An arginine on one of the target's helices is the most distinctive residue of this site: in the starting model, the nanobody's CDR3 loop gathered around it with backbone hydrogen bonds and a salt bridge. The target was a STAS domain-containing protein from Nocardia, possibly just one domain of it. Every structure and binding outcome here came from computation, and none from experiment.

Target sequence: MTDFRSTSRVSATGATPTCVIAGEIDIRTVEGFRSTLLGALRSGEPAIVDLTRVTFFGVAGLRALVEARDYAAAQQISMWIIGSHCVERLLVVAGLGDDFGIRR

Starting nanobody: QVQLQESGGGLVAAGGSLRLSCAASGNVSRIILTGWYRQAPGKERELVASIYKAGVTDYADSVKGRFTISRDNAKNTVYLAMASLKPEDTAVYYCAAVSLDGSGDSLKGPDDVDYWGQGTQVTVSS

Co-folded model of the target and the binder:
């Protein structure tokens, strides 16, 4: 059974909140992932999505990221991701390596 | 929607070569992963080779060094060049794709595939 977890961390005053996601993102967990991404964007405030603890990232997760990016662009919301090796690899091999604001 | 059309199968002597083609039509810009499965009589479909949109490839151990997957983006066609064919390679070969518009996750299992071709028979005589 795959496992998916998310938390939000409130950082120092004035800082962009970080949505931390861990575990495996696949067809079984992607709905929770998608809801978390869109939820982080619904306030209209900039979002940092920390995927560094994601241990598997399949095409289902990629679809959710693309959906979130398109939503953010349409709403003029800034979104950045901090990727793990598996997330960044999938973006590159899918031809989307330059399509996201990746931060370190 | 995506349509996949295989061609190039046939009968070939052991040690020979064939090249399979999978032409994709429809909303092809959203395809990110394409591959070849095969199904021998009485066996389950197995992944033979895959290629990502960016050109990264992967192969089953049984075909490494003998088969080469490639793509022609201008023709929306993926090829499987098969060399040093063995009777064990006899199977129906299916083109398979995963698309951003679908629900599939990978080519690691047939249940995760978004689109299938109709299949093309490869028969390797001893």
């Amino acid at each position: 059974m795959t496992d998916f977890r998310s938390t939000s961390r409130v950082s120092a005053t004035g800082a962009t909140p970080t949505c931390v996601i861990a575990g495996e993102i696949d067809i079984r967990t992607v709905e929770g992932f998608r809801s978390t991404l869109l939820g982080a964007l619904r306030s209209g405030e900039p979002a940092i999505v920390d995927l560094t603890r994601v241990t598997f990232f399949g095409v289902a997760g990629l679809r959710a990221l693309v959906e979130a990016r398109d939503y953010a662009a349409a709403q003029q919301i800034s979104m950045w991701i901090i990727g793990s090796h598996c997330v960044e690899r999938l973006l590159v091999v899918a031809g989307l390596g330059d399509d996201f604001g990746i931060r370190r | 929607q995506v349509q996949l059309q295989e061609s190039g199968g046939g009968l070939v002597a052991a040690g020979g070569s064939l090249r399979l083609s999978c032409a994709a039509s429809g909303n092809v810009s959203r395809i990110i992963l394409t591959g070849w499965y095969r199904q021998a009589p009485g066996k389950e479909r197995e992944l033979v080779a895959s290629i990502y949109k960016a050109g990264v490839t992967d192969y089953a151990d049984s075909v490494k060094g003998r088969f080469t997957i490639s793509r022609d983006n201008a023709k929306n066609t993926v090829y499987l060049a098969m060399a040093s064919l063995k009777p064990e390679d006899t199977a129906v070969y299916y083109c398979a794709a995963v698309s951003l518009d679908g629900s599939g996750d990978s080519l690691k299992g047939p249940d995760d595939v978004d689109y299938w071709g109709q299949g093309t028979q490869v028969t390797v005589s001893s």

Numbering is sequential along each chain, with no antibody scheme applied. The arginine, target R63, hydrogen-bonded to the backbone of binder S99, L100, G102 and G104 and paired with binder D114. Nearby lay a hydrophobic surface that included target V59, L62, V93 and A94, covered by residues from all three CDRs. Each step made one change to the baseline, meaning the best design so far.

Step 1 was S99->N in CDR3, where the serine's backbone hydrogen-bonded to target R63. Predicted target engagement was reduced relative to the baseline. The variant could not be placed reliably on the target, so there were no new contacts to explain the loss. One possibility is that the larger asparagine disturbed the loop shape that presented this backbone to the arginine.

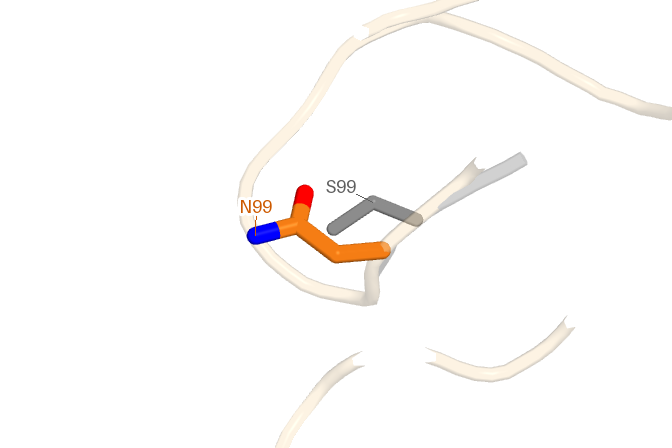
Binder S99->N, with the old side chain gray and the new one orange; target residues are blue in close-ups, though none is near enough to appear here. The close-ups each come from a single predicted structure, whose polar contacts are dashed; some don't hold up in repeat predictions, and the text doesn't count them.

Step 2, I32->K, changed a CDR1 isoleucine that rested against target V59 and A94. This variant was predicted to be a far worse binder than the baseline, and it had no dependable pose. Lysine probably fared badly because burying a charge between nonpolar side chains strips away its water and offers little in return.

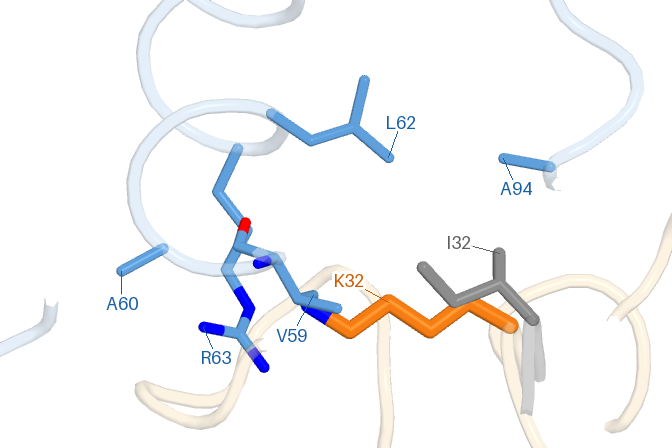
Binder I32->K, overlaid on the earlier design's pose, with target V59, A60, L62, R63 and A94.

Step 3 tried V98->I in CDR3, where the valine sat against target V59. With this change, modelled binding was better, and I98 joined the baseline. The isoleucine only grazed target V59 and R63, while binder D105 lost its contact with target G58 and its backbone-to-backbone hydrogen bond with V59. Those contacts did not account for the gain, though the extra carbon may have shifted how the loop settled.

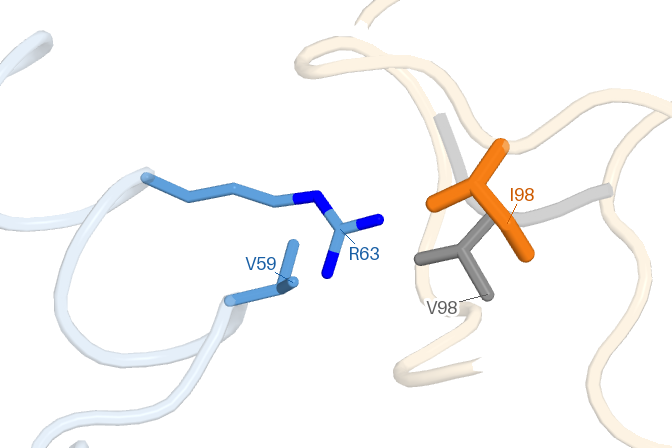
Binder V98->I beside target V59 and R63.

Step 4 was D105->I, replacing a CDR3 aspartate that still hydrogen-bonded to the backbone of target V59. With isoleucine swapped in, the nanobody was expected to bind much like the baseline, so D105 stayed. The new side chain made only glancing contact with V59. Apparently the hydrogen bond was worth little, or removing a charge from beside a nonpolar surface offset its loss.

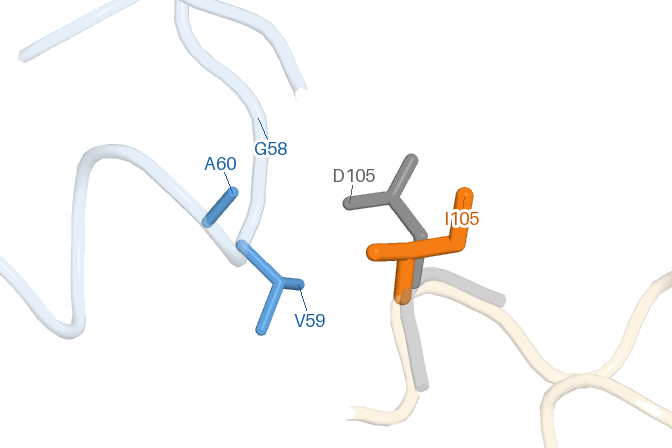
Binder D105->I with target G58, V59 and A60.

Step 5, G102->S, altered a CDR3 glycine whose backbone bonded to target R63. Computed engagement fell far below the baseline's, and no trustworthy pose emerged. Glycine can adopt backbone angles that are costly for other residues, and it fits where a side chain cannot. Either property could have mattered in a loop wrapped around an arginine.

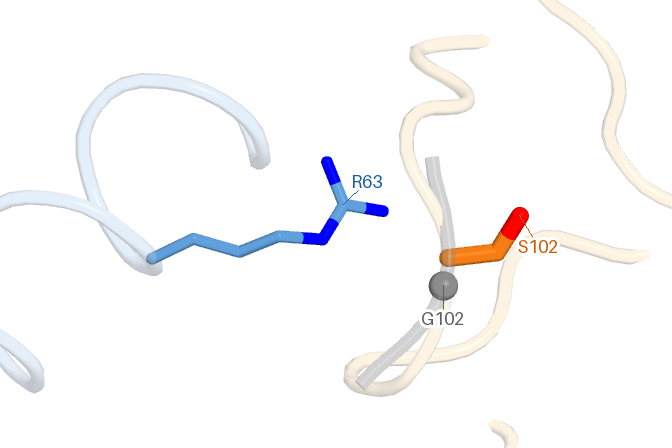
Binder G102->S next to target R63.

Step 6 was L100->V. This CDR3 leucine leaned on target L62 while its backbone hydrogen-bonded to R63. The valine variant came out as a much worse predicted binder than the baseline, with no reliable placement. Valine is shorter and branches right beside the backbone, so it may have both fallen short of L62 and strained the loop.

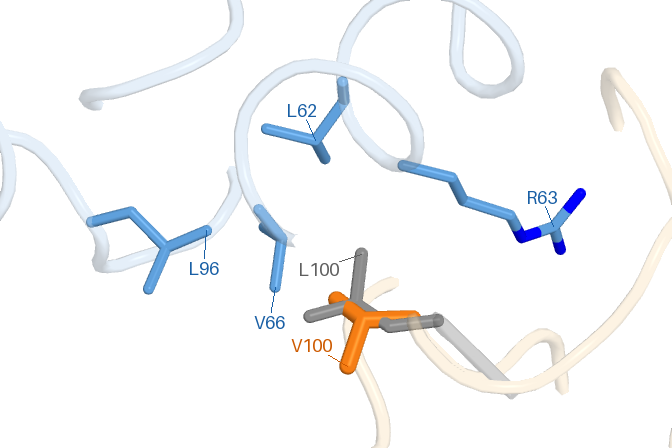
Binder L100->V among target L62, R63, V66 and L96.

Step 7 moved to CDR2 with Y52->F, where the tyrosine lay against target V93. Predicted binding was essentially unaffected, and the baseline kept Y52. Phenylalanine touched V93 just as tyrosine had, suggesting that the ring supplied the contact and the hydroxyl added little.

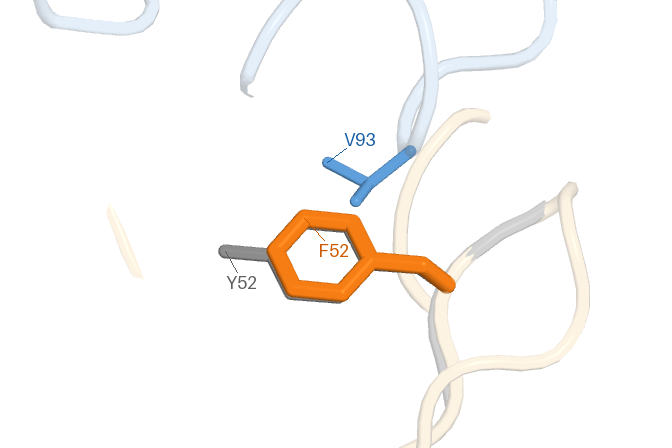
Binder Y52->F beside target V93.

Step 8, S103->K, changed a CDR3 serine that only brushed target I27 and R63. With lysine in place, the nanobody ended up binding about like the baseline in the prediction, and the change was dropped. K103 made a backbone hydrogen bond to R63, without any evident benefit. Its side chain may have pointed toward solvent, which would explain why a positive charge was tolerated so near an arginine.

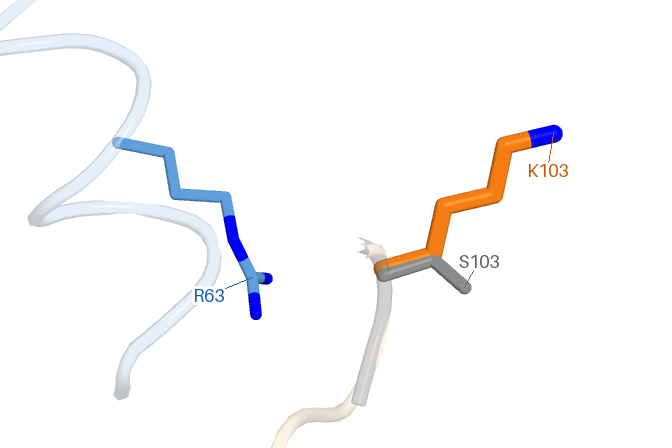
Binder S103->K next to target R63.

Step 9 was I32->F, at the CDR1 position that contacted target V59 and A94. The change reduced predicted engagement relative to the baseline. Phenylalanine reached the same target residues, but binder D105 lost its hydrogen bond to the V59 backbone. The bulkier ring may have nudged the nanobody out of its seat, a reminder to look beyond the changed residue.

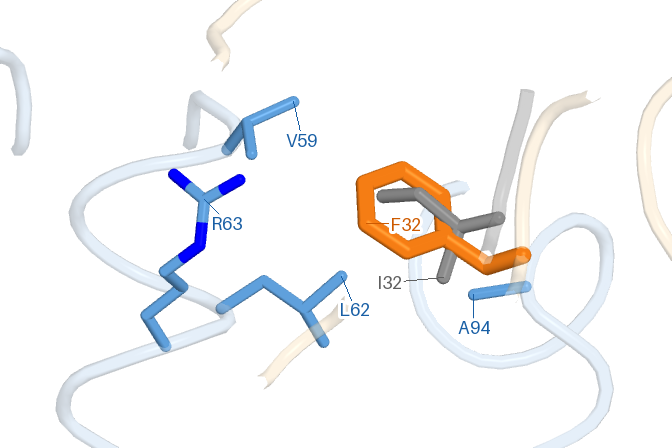
Binder I32->F with target V59, L62, R63 and A94.

Step 10, Y52->I, put a branched aliphatic side chain in place of the ring on target V93. This variant was modelled as a worse binder than the baseline. I52 contacted target R89 and V93, and other contacts appeared: binder I32 with target L62, binder L33 with target V59, and binder D105 with target G58. However, binder K53 came away from target A94, and binder A54 lost its backbone-to-backbone hydrogen bond with V93. The ring probably helped hold CDR2 in register, and extra packing elsewhere did not seem to compensate.

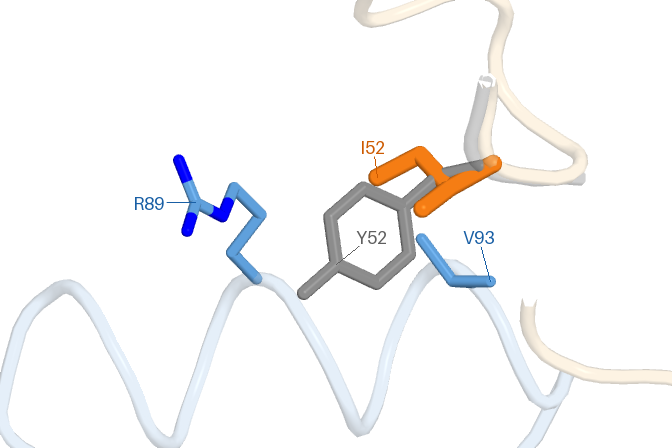
Binder Y52->I, with the old binder overlaid on the new pose, near target R89 and V93.

Step 11 was A54->Y. This CDR2 alanine nestled against target V93, and their backbones shared a hydrogen bond. With tyrosine there, computed binding was far worse, and the pose was too uncertain to read. Backbones that approach so closely leave little room, so a large ring plausibly forced them apart.

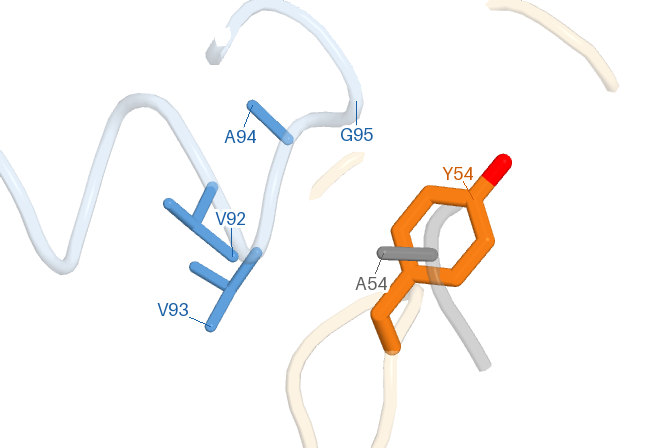
Binder A54->Y with target V92, V93, A94 and G95.

Step 12 tried I32->M, again replacing the isoleucine that met target V59 and A94. Swapping in methionine left a far weaker predicted binder, with no convincing pose. Since lysine, phenylalanine and methionine had all lost here, being hydrophobic was evidently not enough. The position seemed to favor isoleucine's compact, branched shape over anything longer or bulkier.

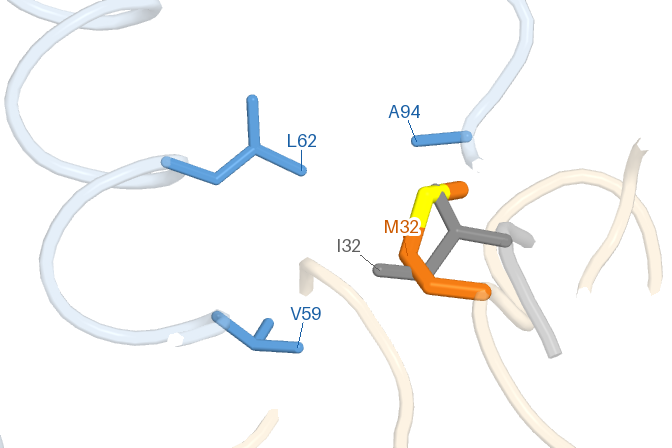
Binder I32->M among target V59, L62 and A94.

Step 13, D105->L, removed the aspartate that hydrogen-bonded to the backbone of target V59. Predicted engagement improved relative to the baseline, and L105 was carried forward alongside I98. The leucine settled against target I27, a hydrophobic loop residue. Isoleucine had brought no gain at this position, so shape was the likely difference: leucine branches farther from the backbone and may have reached I27 more easily.

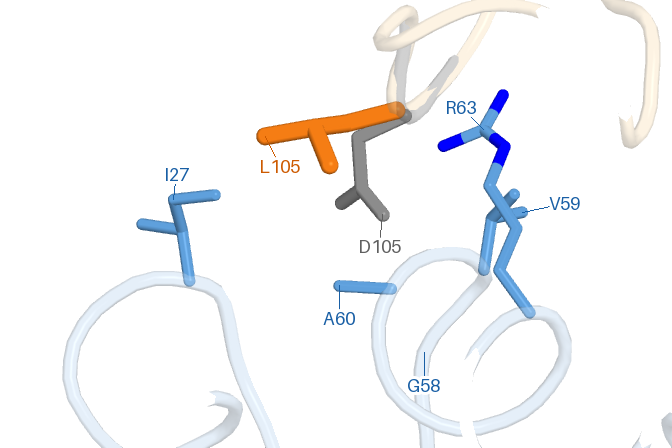
Binder D105->L with target I27, G58, V59, A60 and R63.

Step 14 was Y52->W, at the CDR2 tyrosine that rested on target V93. The tryptophan variant was predicted to be a better binder than the baseline and replaced it. W52 kept the V93 contact and also reached target L90. The larger ring system probably covered more of the hydrophobic helix face while preserving the flat aromatic surface that isoleucine had lacked.

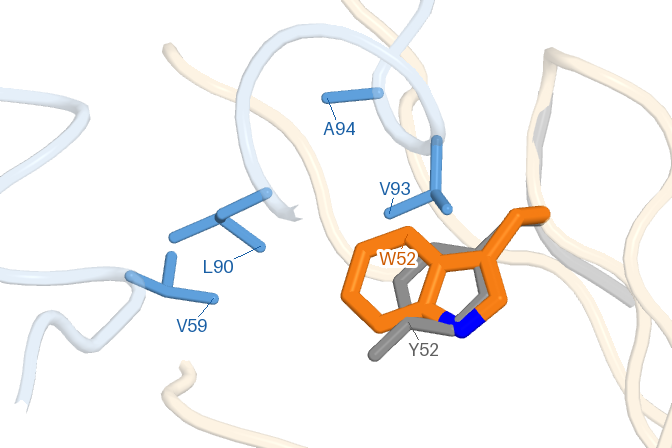
Binder Y52->W with target V59, L90, V93 and A94.

Step 15, W52->F, changed the tryptophan that now spanned target L90 and V93. With the smaller ring, modelled binding was worse, so W52 stayed. Phenylalanine held on to V93 but no longer touched L90. This agreed with the earlier tie between phenylalanine and tyrosine, and supported reach as the source of tryptophan's advantage.

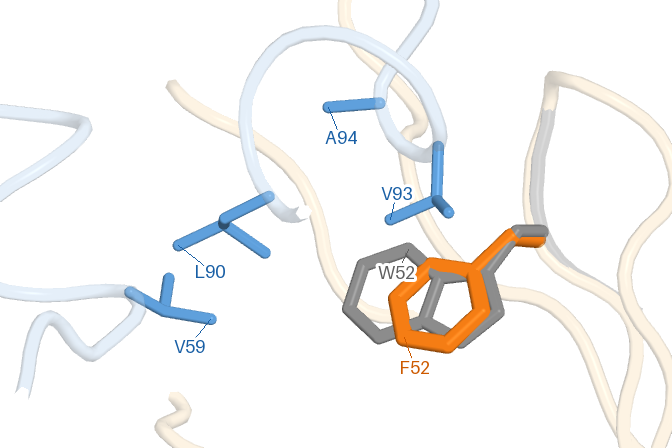
Binder W52->F with target V59, L90, V93 and A94.

Step 16 was S103->I, where the CDR3 serine just skimmed target R63. With isoleucine swapped in, the nanobody was expected to bind about as well as the baseline, and serine was retained. I103 made similarly faint contact with R63. Neither a charged nor a hydrophobic replacement had mattered much, so this side chain probably contributed little to the interface.

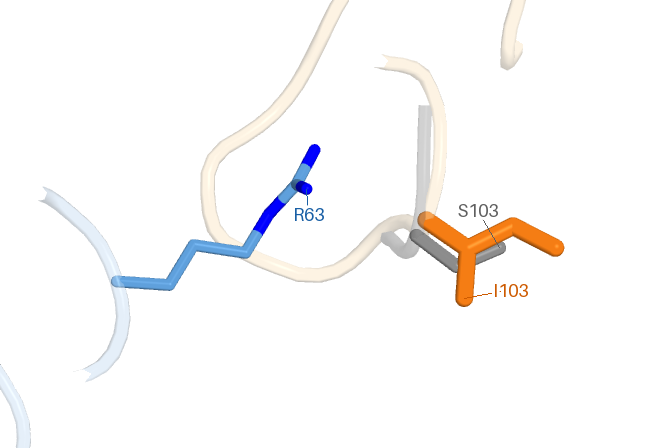
Binder S103->I next to target R63.

The best design overall carried V98->I, D105->L and Y52->W. It was predicted to bind far better than the starting nanobody, and its interface was modelled with confidence.

Final nanobody: QVQLQESGGGLVAAGGSLRLSCAASGNVSRIILTGWYRQAPGKERELVASIWKAGVTDYADSVKGRFTISRDNAKNTVYLAMASLKPEDTAVYYCAAISLDGSGLSLKGPDDVDYWGQGTQVTVSS

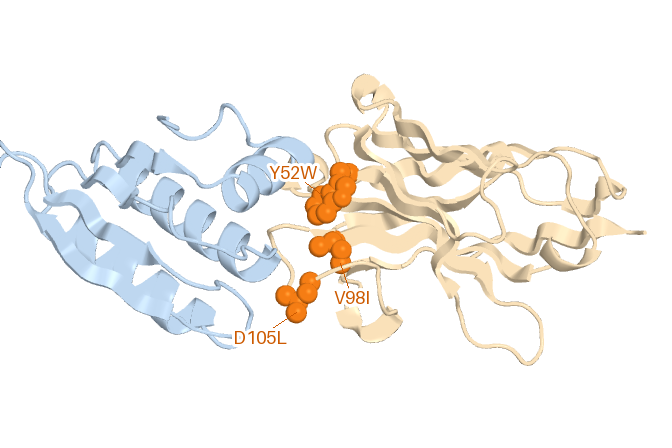
The whole final complex, with the target pale blue, the binder pale orange and the side chains that differ from the start shown as orange spheres.

Taken together, the predictions favored a binder that cradled target R63 in CDR3 backbone and covered the neighboring hydrophobic surface with closely fitting side chains. Around the arginine, that meant serine at binder position 99, glycine at 102 and leucine at 100, which in the final model touched target L62 and V66. Binder G104 and D114 also held R63, although neither was varied. On the hydrophobic surface, the predictions favored isoleucine at binder position 32, tryptophan at 52 to span target L90 and V93, and a small residue at 54, where the backbones of binder K53 and A54 ended up hydrogen-bonded to that of V93.

Isoleucine at binder position 98 and leucine at 105 were also preferred, for less certain reasons, since neither was among the final model's main contacts. Position 103 tolerated both replacements tried. Binder R30 finished close to the like-charged target R69, a possible liability that went untested. The predictions argued against charge or extra length at binder position 32, a large ring at 54, loss of the aromatic ring at 52, and even modest substitutions at 99, 100 and 102, where the loop gripped the arginine.